Scientist: The target is a cyanobacterial lysozyme inhibitor LprI-like N-terminal domain-containing protein.

Target sequence: MKRQLLFSLTIILTVLENCFSPGYANSISTVKRQSQQIAQSQVNCNNPRGDVEVRACIRLRYEAADQRLNQVYQQIIPTLSSEEKALLVEAQRGWIQLRDNNCEFEVYRSRGGTGHRGFLNECLERMTKQRTAELENYLQQR

Starting minibinder: NPLQILLPYMRQFMDELFQEIVNIDHDADDDDDDDSREEIKELEEILDALQKLYRKIQRQAYQ

Predicted complex (target, then binder):
């Protein structure tokens, strides 16, 4: 395992062990700094080279959709009363469980195959974009 | 609140693991490089497990 992975793993394990300890803010700053040094993508998703890059690009699309959903959610939350927030929090938790179970069901027959993780991430991306559109409609109506 | 703090660290580690997988794939000279393929397979399995754990924690972290 390369030094950077070992160093990153050590930081994550240290954070998990010190999650409830003084000095937690220093651990967060260290991880962010190392992330910026490593985070440049080596993959051109307009022209992926081989199956590893194709799977990587499908994962990146889901991660982008997930980040966008969280952004829209964070825009809605401060506009809500306490009662409205409680309802949305529970709806979102239920929706995540629905998404995850639905996508595992949808792609179940691909288990054990090399396409499985790609199909899973494509389903996760699709459902996450649909939920984002629903939340954007709520935000627009406010 | 501790769960919301953990998620960025998990994301960062998964991104670094993803980048290592791509680097190994790019450095492979030949389709017959069985050591690189086995390493990629092992790392992708770890990444899949971490992604699943991440989604479980994400669900619990909503506030």

Colleague: All structures and binding effects here are computed, not measured.

Scientist: The first round is Phe13Ala/Ile40Met. On binder helix 1, Phe13 rests against target Ser8 and Ile12; on helix 2, Ile40 meets target Val52. Is the predicted effect on affinity positive, negative or null?

Colleague: Negative, so the starting design remains the parent. Both replacements only graze those partners, suggesting lost hydrophobic packing.

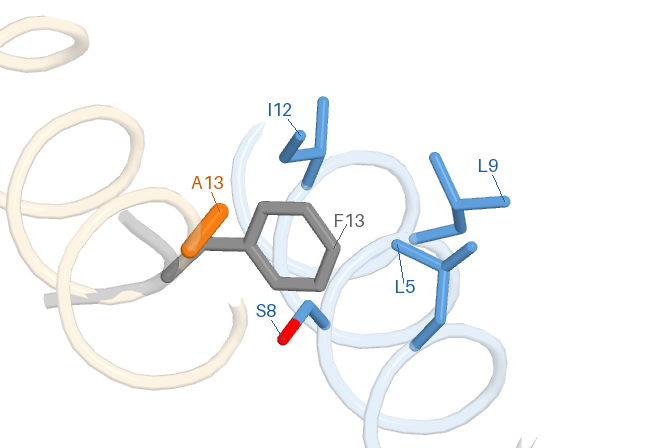
Phe13Ala near target Ser8 and Ile12, with the old side chain gray, the new orange and target residues blue. Here and below, any dashes link polar atoms that lie close in one sampled model; the discussion ignores those that don't recur across predictions.

Scientist: Take His26Asn/Gln58Lys. His26, on helix 1, hydrogen-bonds to target Arg49 and Glu53; Gln58, on helix 2, to target Asp66, while touching Ile96. Predicted stronger, weaker or unchanged?

Colleague: Weaker. Lys58 forms a salt bridge with Asp66 but leaves Ile96, and Asn26 loses the hydrogen bonds. The new charge pair apparently cannot compensate.

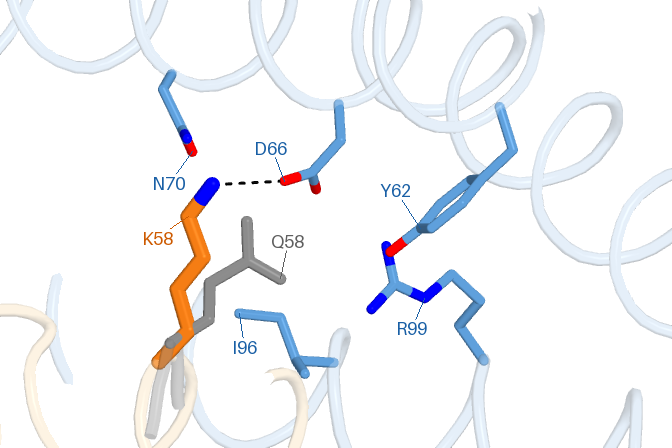
Gln58Lys near target Asp66 and Ile96.

Scientist: In Tyr9Arg/Arg59Asn, helix 1's Tyr9 covers target Val15 and Ile28, and helix 2's Arg59 contacts target Arg93, Ile96 and Gln97. Worth pursuing?

Colleague: No, predicted binding is worse. Arg9 hardly reaches the target, and Asn59 loses Gln97. Charge probably suits Tyr9's greasy patch poorly, though either swap could be responsible.

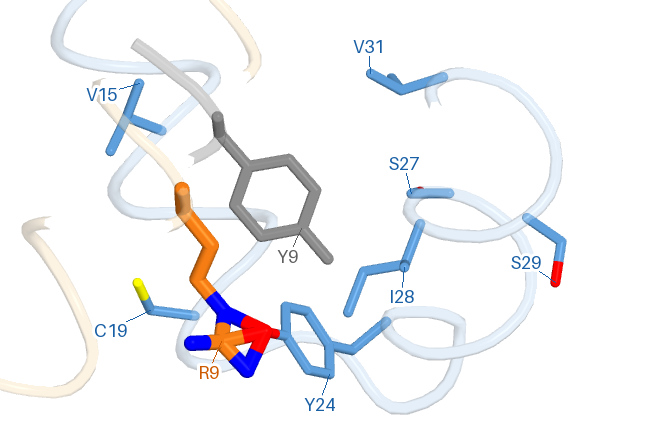
Tyr9Arg near target Val15 and Ile28.

Scientist: Glu44Gln/Arg55Leu changes helix 2, where Glu44 pairs with target Arg55 and Arg117, and the binder's Arg55 with target Asp100 and Glu104. Which way does predicted affinity move?

Colleague: Sharply downward. No reliable bound arrangement emerges, so the new contacts are unknown. Removing complementary charges at both sites is a plausible cause.

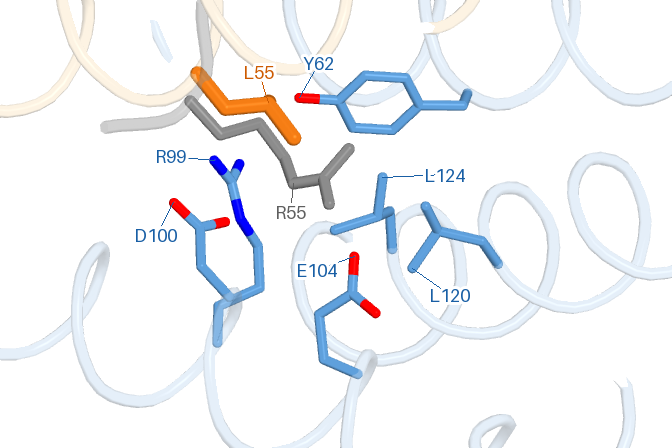
Arg55Leu near target Asp100 and Glu104.

Scientist: Asp25Glu/Arg55Gly alters that same arginine, plus Asp25, which touches target Val52 from helix 1. Does it sacrifice strength?

Colleague: Yes, in the prediction. Glu25 still touches Val52, but Gly55 gives up the salt bridges and packing against target Leu124. Glycine also tends to destabilize helices.

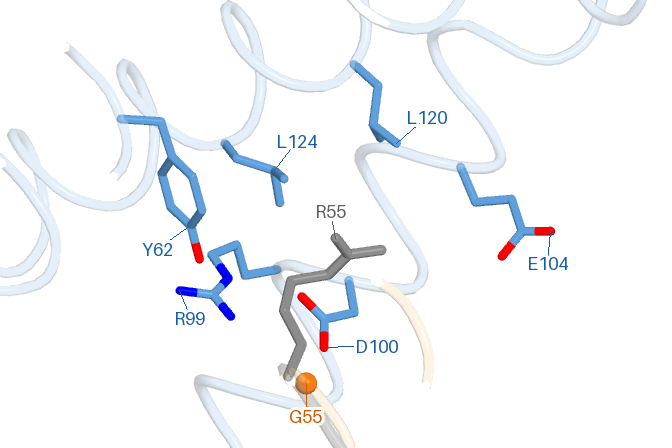
Arg55Gly near target Asp100, Glu104 and Leu124.

Scientist: Next is His26Arg/Tyr62Ile. His26 bonds to target Arg49 and Glu53. Tyr62, in the binder's tail, hydrogen-bonds to target Asn70 and Gln92 and lies against Tyr73 and Ile96. What is the predicted effect?

Colleague: Positive, and this becomes the parent. Arg26 makes a salt bridge with Glu53. Ile62 forfeits those hydrogen bonds but adds packing on target Val89 and Arg93. Charge pairing, a snugger hydrophobic fit or both may help.

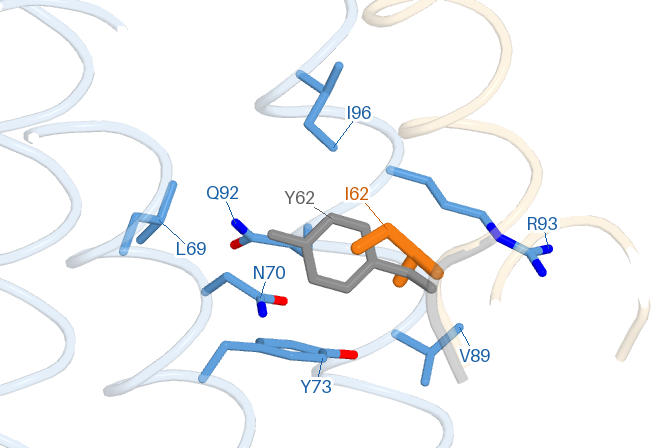
Tyr62Ile near target Tyr73, Val89 and Ile96.

Scientist: Ile21Leu/Arg26Lys changes helix 1, where Ile21 brushes target Val52 and Arg26 pairs with target Glu53. Stronger, weaker or unchanged?

Colleague: Predicted about unchanged, so the parent stays. Leu21 settles against Val52, while Lys26 trades the salt bridge for target Gln42's backbone. Gain and loss may cancel.

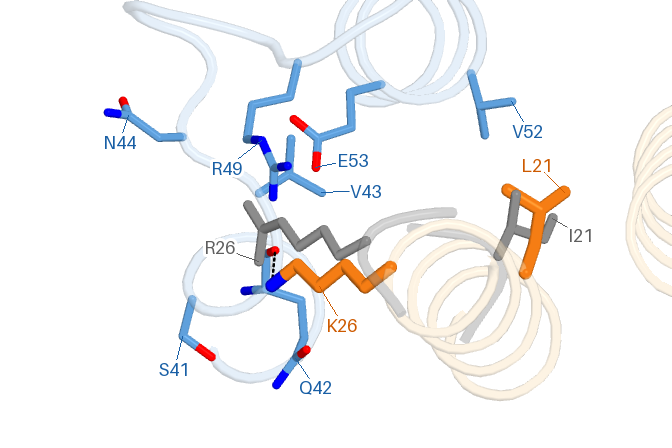
Ile21Leu/Arg26Lys near target Gln42, Val52 and Glu53.

Scientist: What about Phe13Trp/Asp25Glu? Phe13 sits on target Ser8, Leu9 and Ile12, and Asp25 on target Val52, near Glu53. Worth keeping?

Colleague: No, it is predicted to bind worse. Glu25 retains Val52, but Trp13 finds no stable contact. Alanine also lost packing here, suggesting phenylalanine's size fits, though neither swap came alone.

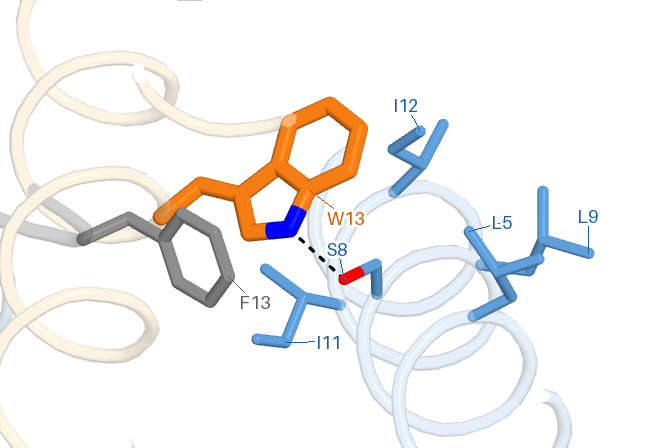
Phe13Trp near target Ser8, Leu9 and Ile12.

Scientist: In Asn23Asp/Glu44Ser, helix 1's Asn23 skims target Ser41, and Glu44 bridges target Arg55 and Arg117. Where does predicted affinity go?

Colleague: Downward. Asp23 remains marginal, and Ser44 makes only a backbone hydrogen bond with Arg117. Those arginines probably need an acidic partner.

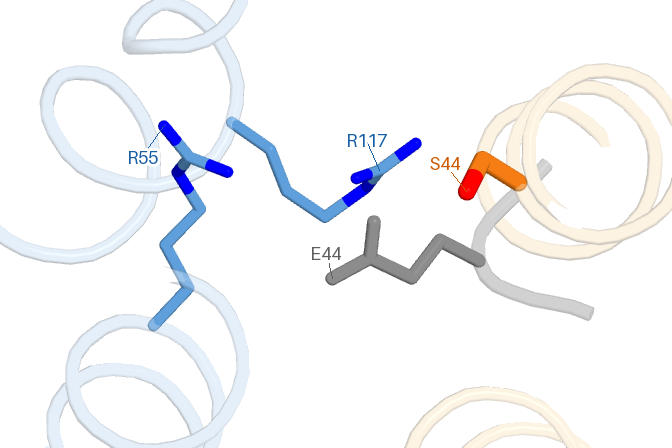
Glu44Ser near target Arg55 and Arg117.

Scientist: Asn23Ser/Gln51Leu changes that same asparagine and helix 2's Gln51, which hydrogen-bonds to target Arg59. Does strength suffer?

Colleague: Yes, the predicted loss is large, and the binder shifts position. Ser23 has no lasting contact. Leu51 still touches Arg59 but cannot hydrogen-bond through its side chain, so a polar anchor may be missing.

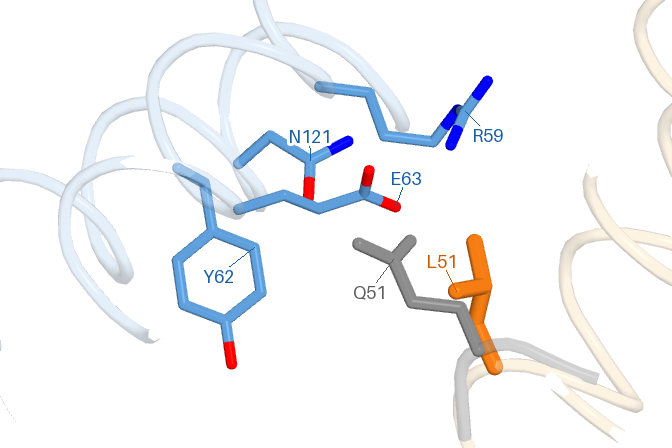
Gln51Leu near target Arg59 and Glu63.

Scientist: Consider Asp25Tyr/Leu53Ala. Asp25 touches target Val52 beside the like-charged Glu53; helix 2's Leu53 has no regular target contact. Positive, negative or null?

Colleague: Predicted positive, giving a new parent. Tyr25 lies across target Arg49, Val52 and Glu53 and hydrogen-bonds to Arg49's backbone. Broader packing with less repulsion could explain it, although Ala53, still off the interface, might contribute indirectly.

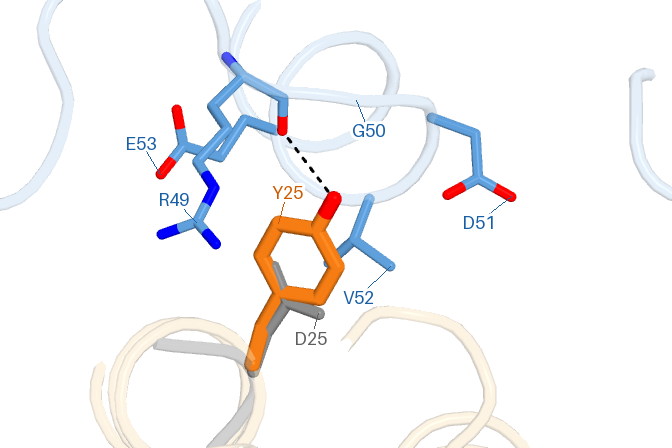
Asp25Tyr near target Arg49, Val52 and Glu53.

Scientist: Then Phe18Ile/Lys41Glu. Helix 1's Phe18 contacts target Val43, Ala56, Arg59 and Leu60, while helix 2's Lys41 has no steady partner. Stronger, weaker or unchanged?

Colleague: Predicted stronger, and both swaps join the parent. Ile18 keeps that patch except Val43. Glu41 pairs with target Arg117, and binder Glu44 gains target Arg59. Extra negative charge plausibly suits this basic surface, but the swaps' effects aren't separated.

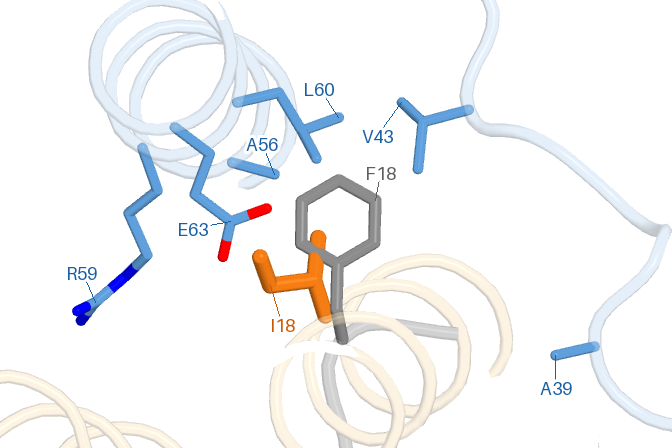
Phe18Ile near target Ala56, Arg59 and Leu60.

Scientist: With Asn23Met/Gln60Tyr, Asn23 now lacks a consistent contact, and helix 2's Gln60 grazes target Arg93. Worth pursuing?

Colleague: Not for binding, which is predicted about the same. Met23 skims target Arg3, Ile38 and Ser41, and Tyr60 only brushes Arg93. Both seem too peripheral for added bulk to help.

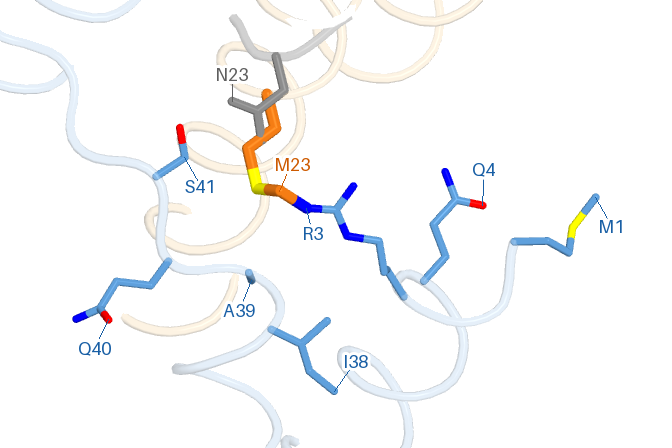
Asn23Met near target Arg3, Ile38 and Ser41.

Scientist: Glu41Lys/Glu45Asp changes helix 2, where Glu41 pairs with target Arg117 and Glu45 scarcely reaches it. Which way does affinity move?

Colleague: Predicted affinity roughly stays put, as does the parent. Lys41 loses the salt bridge and Asp45 picks it up, suggesting either position can supply the acid.

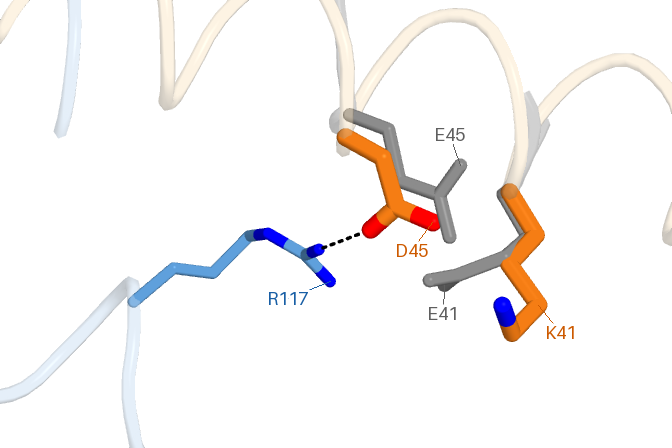
Glu41Lys/Glu45Asp near target Arg117.

Scientist: In Leu17Ile/Glu20Ser, both helix 1 residues lean on target Leu5. Is strength sacrificed?

Colleague: No, predicted strength is about preserved, and the parent stands. Ile17 keeps Leu5, and Ser20 touches target Met1 instead. Similar hydrophobic packing seems sufficient.

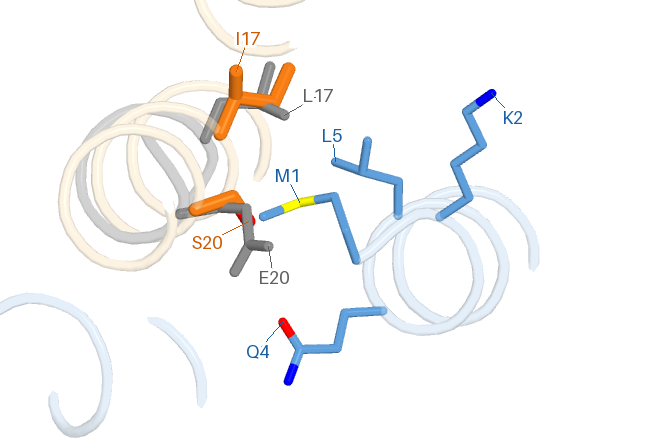
Leu17Ile/Glu20Ser near target Met1 and Leu5.

Scientist: And Glu16Ile/Leu47Val? Helix 1's Glu16 hydrogen-bonds to target Ser8, and helix 2's Leu47 rests on target Arg59. What is the predicted effect?

Colleague: Essentially null, so neither is kept. Ile16 merely grazes target Ile11 and Ser35, while Val47 retains Arg59. The Ser8 bond looks dispensable.

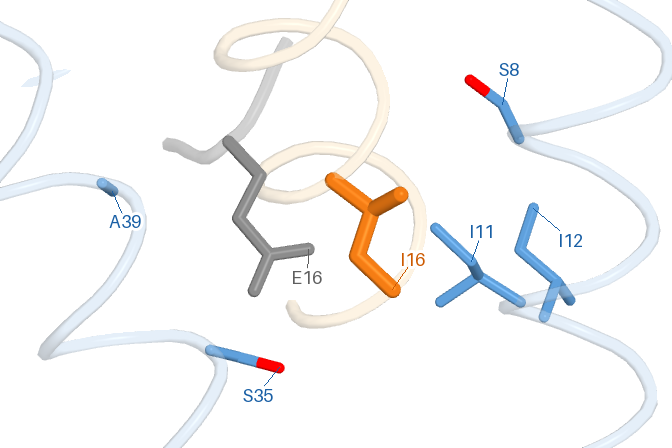
Glu16Ile near target Ser8, Ile11 and Ser35.

Scientist: Which design is best overall?

Colleague: The parent carrying Phe18Ile/Asp25Tyr/His26Arg/Lys41Glu/Leu53Ala/Tyr62Ile. It is predicted to bind far better than the starting design, with a confidently modelled interface.

Final sequence: NPLQILLPYMRQFMDELIQEIVNIYRDADDDDDDDSREEIEELEEILDALQKAYRKIQRQAIQ

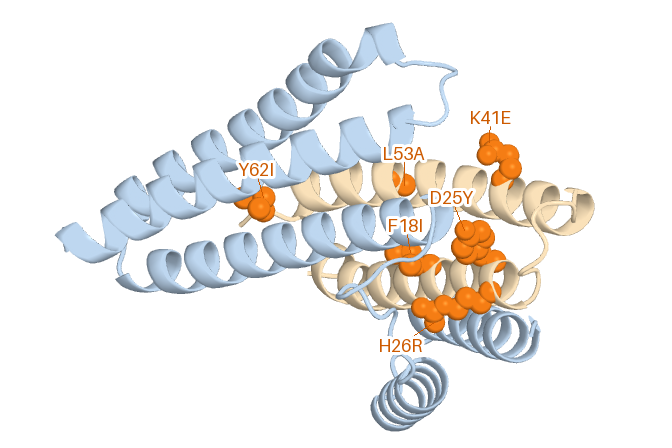
The final complex, with the target pale blue, the binder pale orange and changed side chains as orange spheres.

Scientist: So what does this target want from a binder?

Colleague: Every swap came paired, so individual roles are inferred. Along helix 1, the predictions favor Tyr9 against target Val15, Phe13 against target Leu9 and Ile12, and Ile18 against target Ala56 and Leu60. They also favor Tyr25 over target Val52, with a positive residue at binder position 26.

On helix 2, they favor acids at 44 and at 41 or 45, facing the target's arginines, and polar Gln51 for target Arg59. Beyond those come binder Arg55 for target Asp100, Gln58 for target Asp66, Arg59 beside target Arg93, and hydrophobic Ile62 among target Tyr73, Val89 and Ile96.

The predictions argue against resizing binder Phe13, putting charge at 9, neutralizing Glu44 or Arg55, and making Gln51 hydrophobic. Binder positions 16, 17, 20, 47 and 60 appear more forgiving.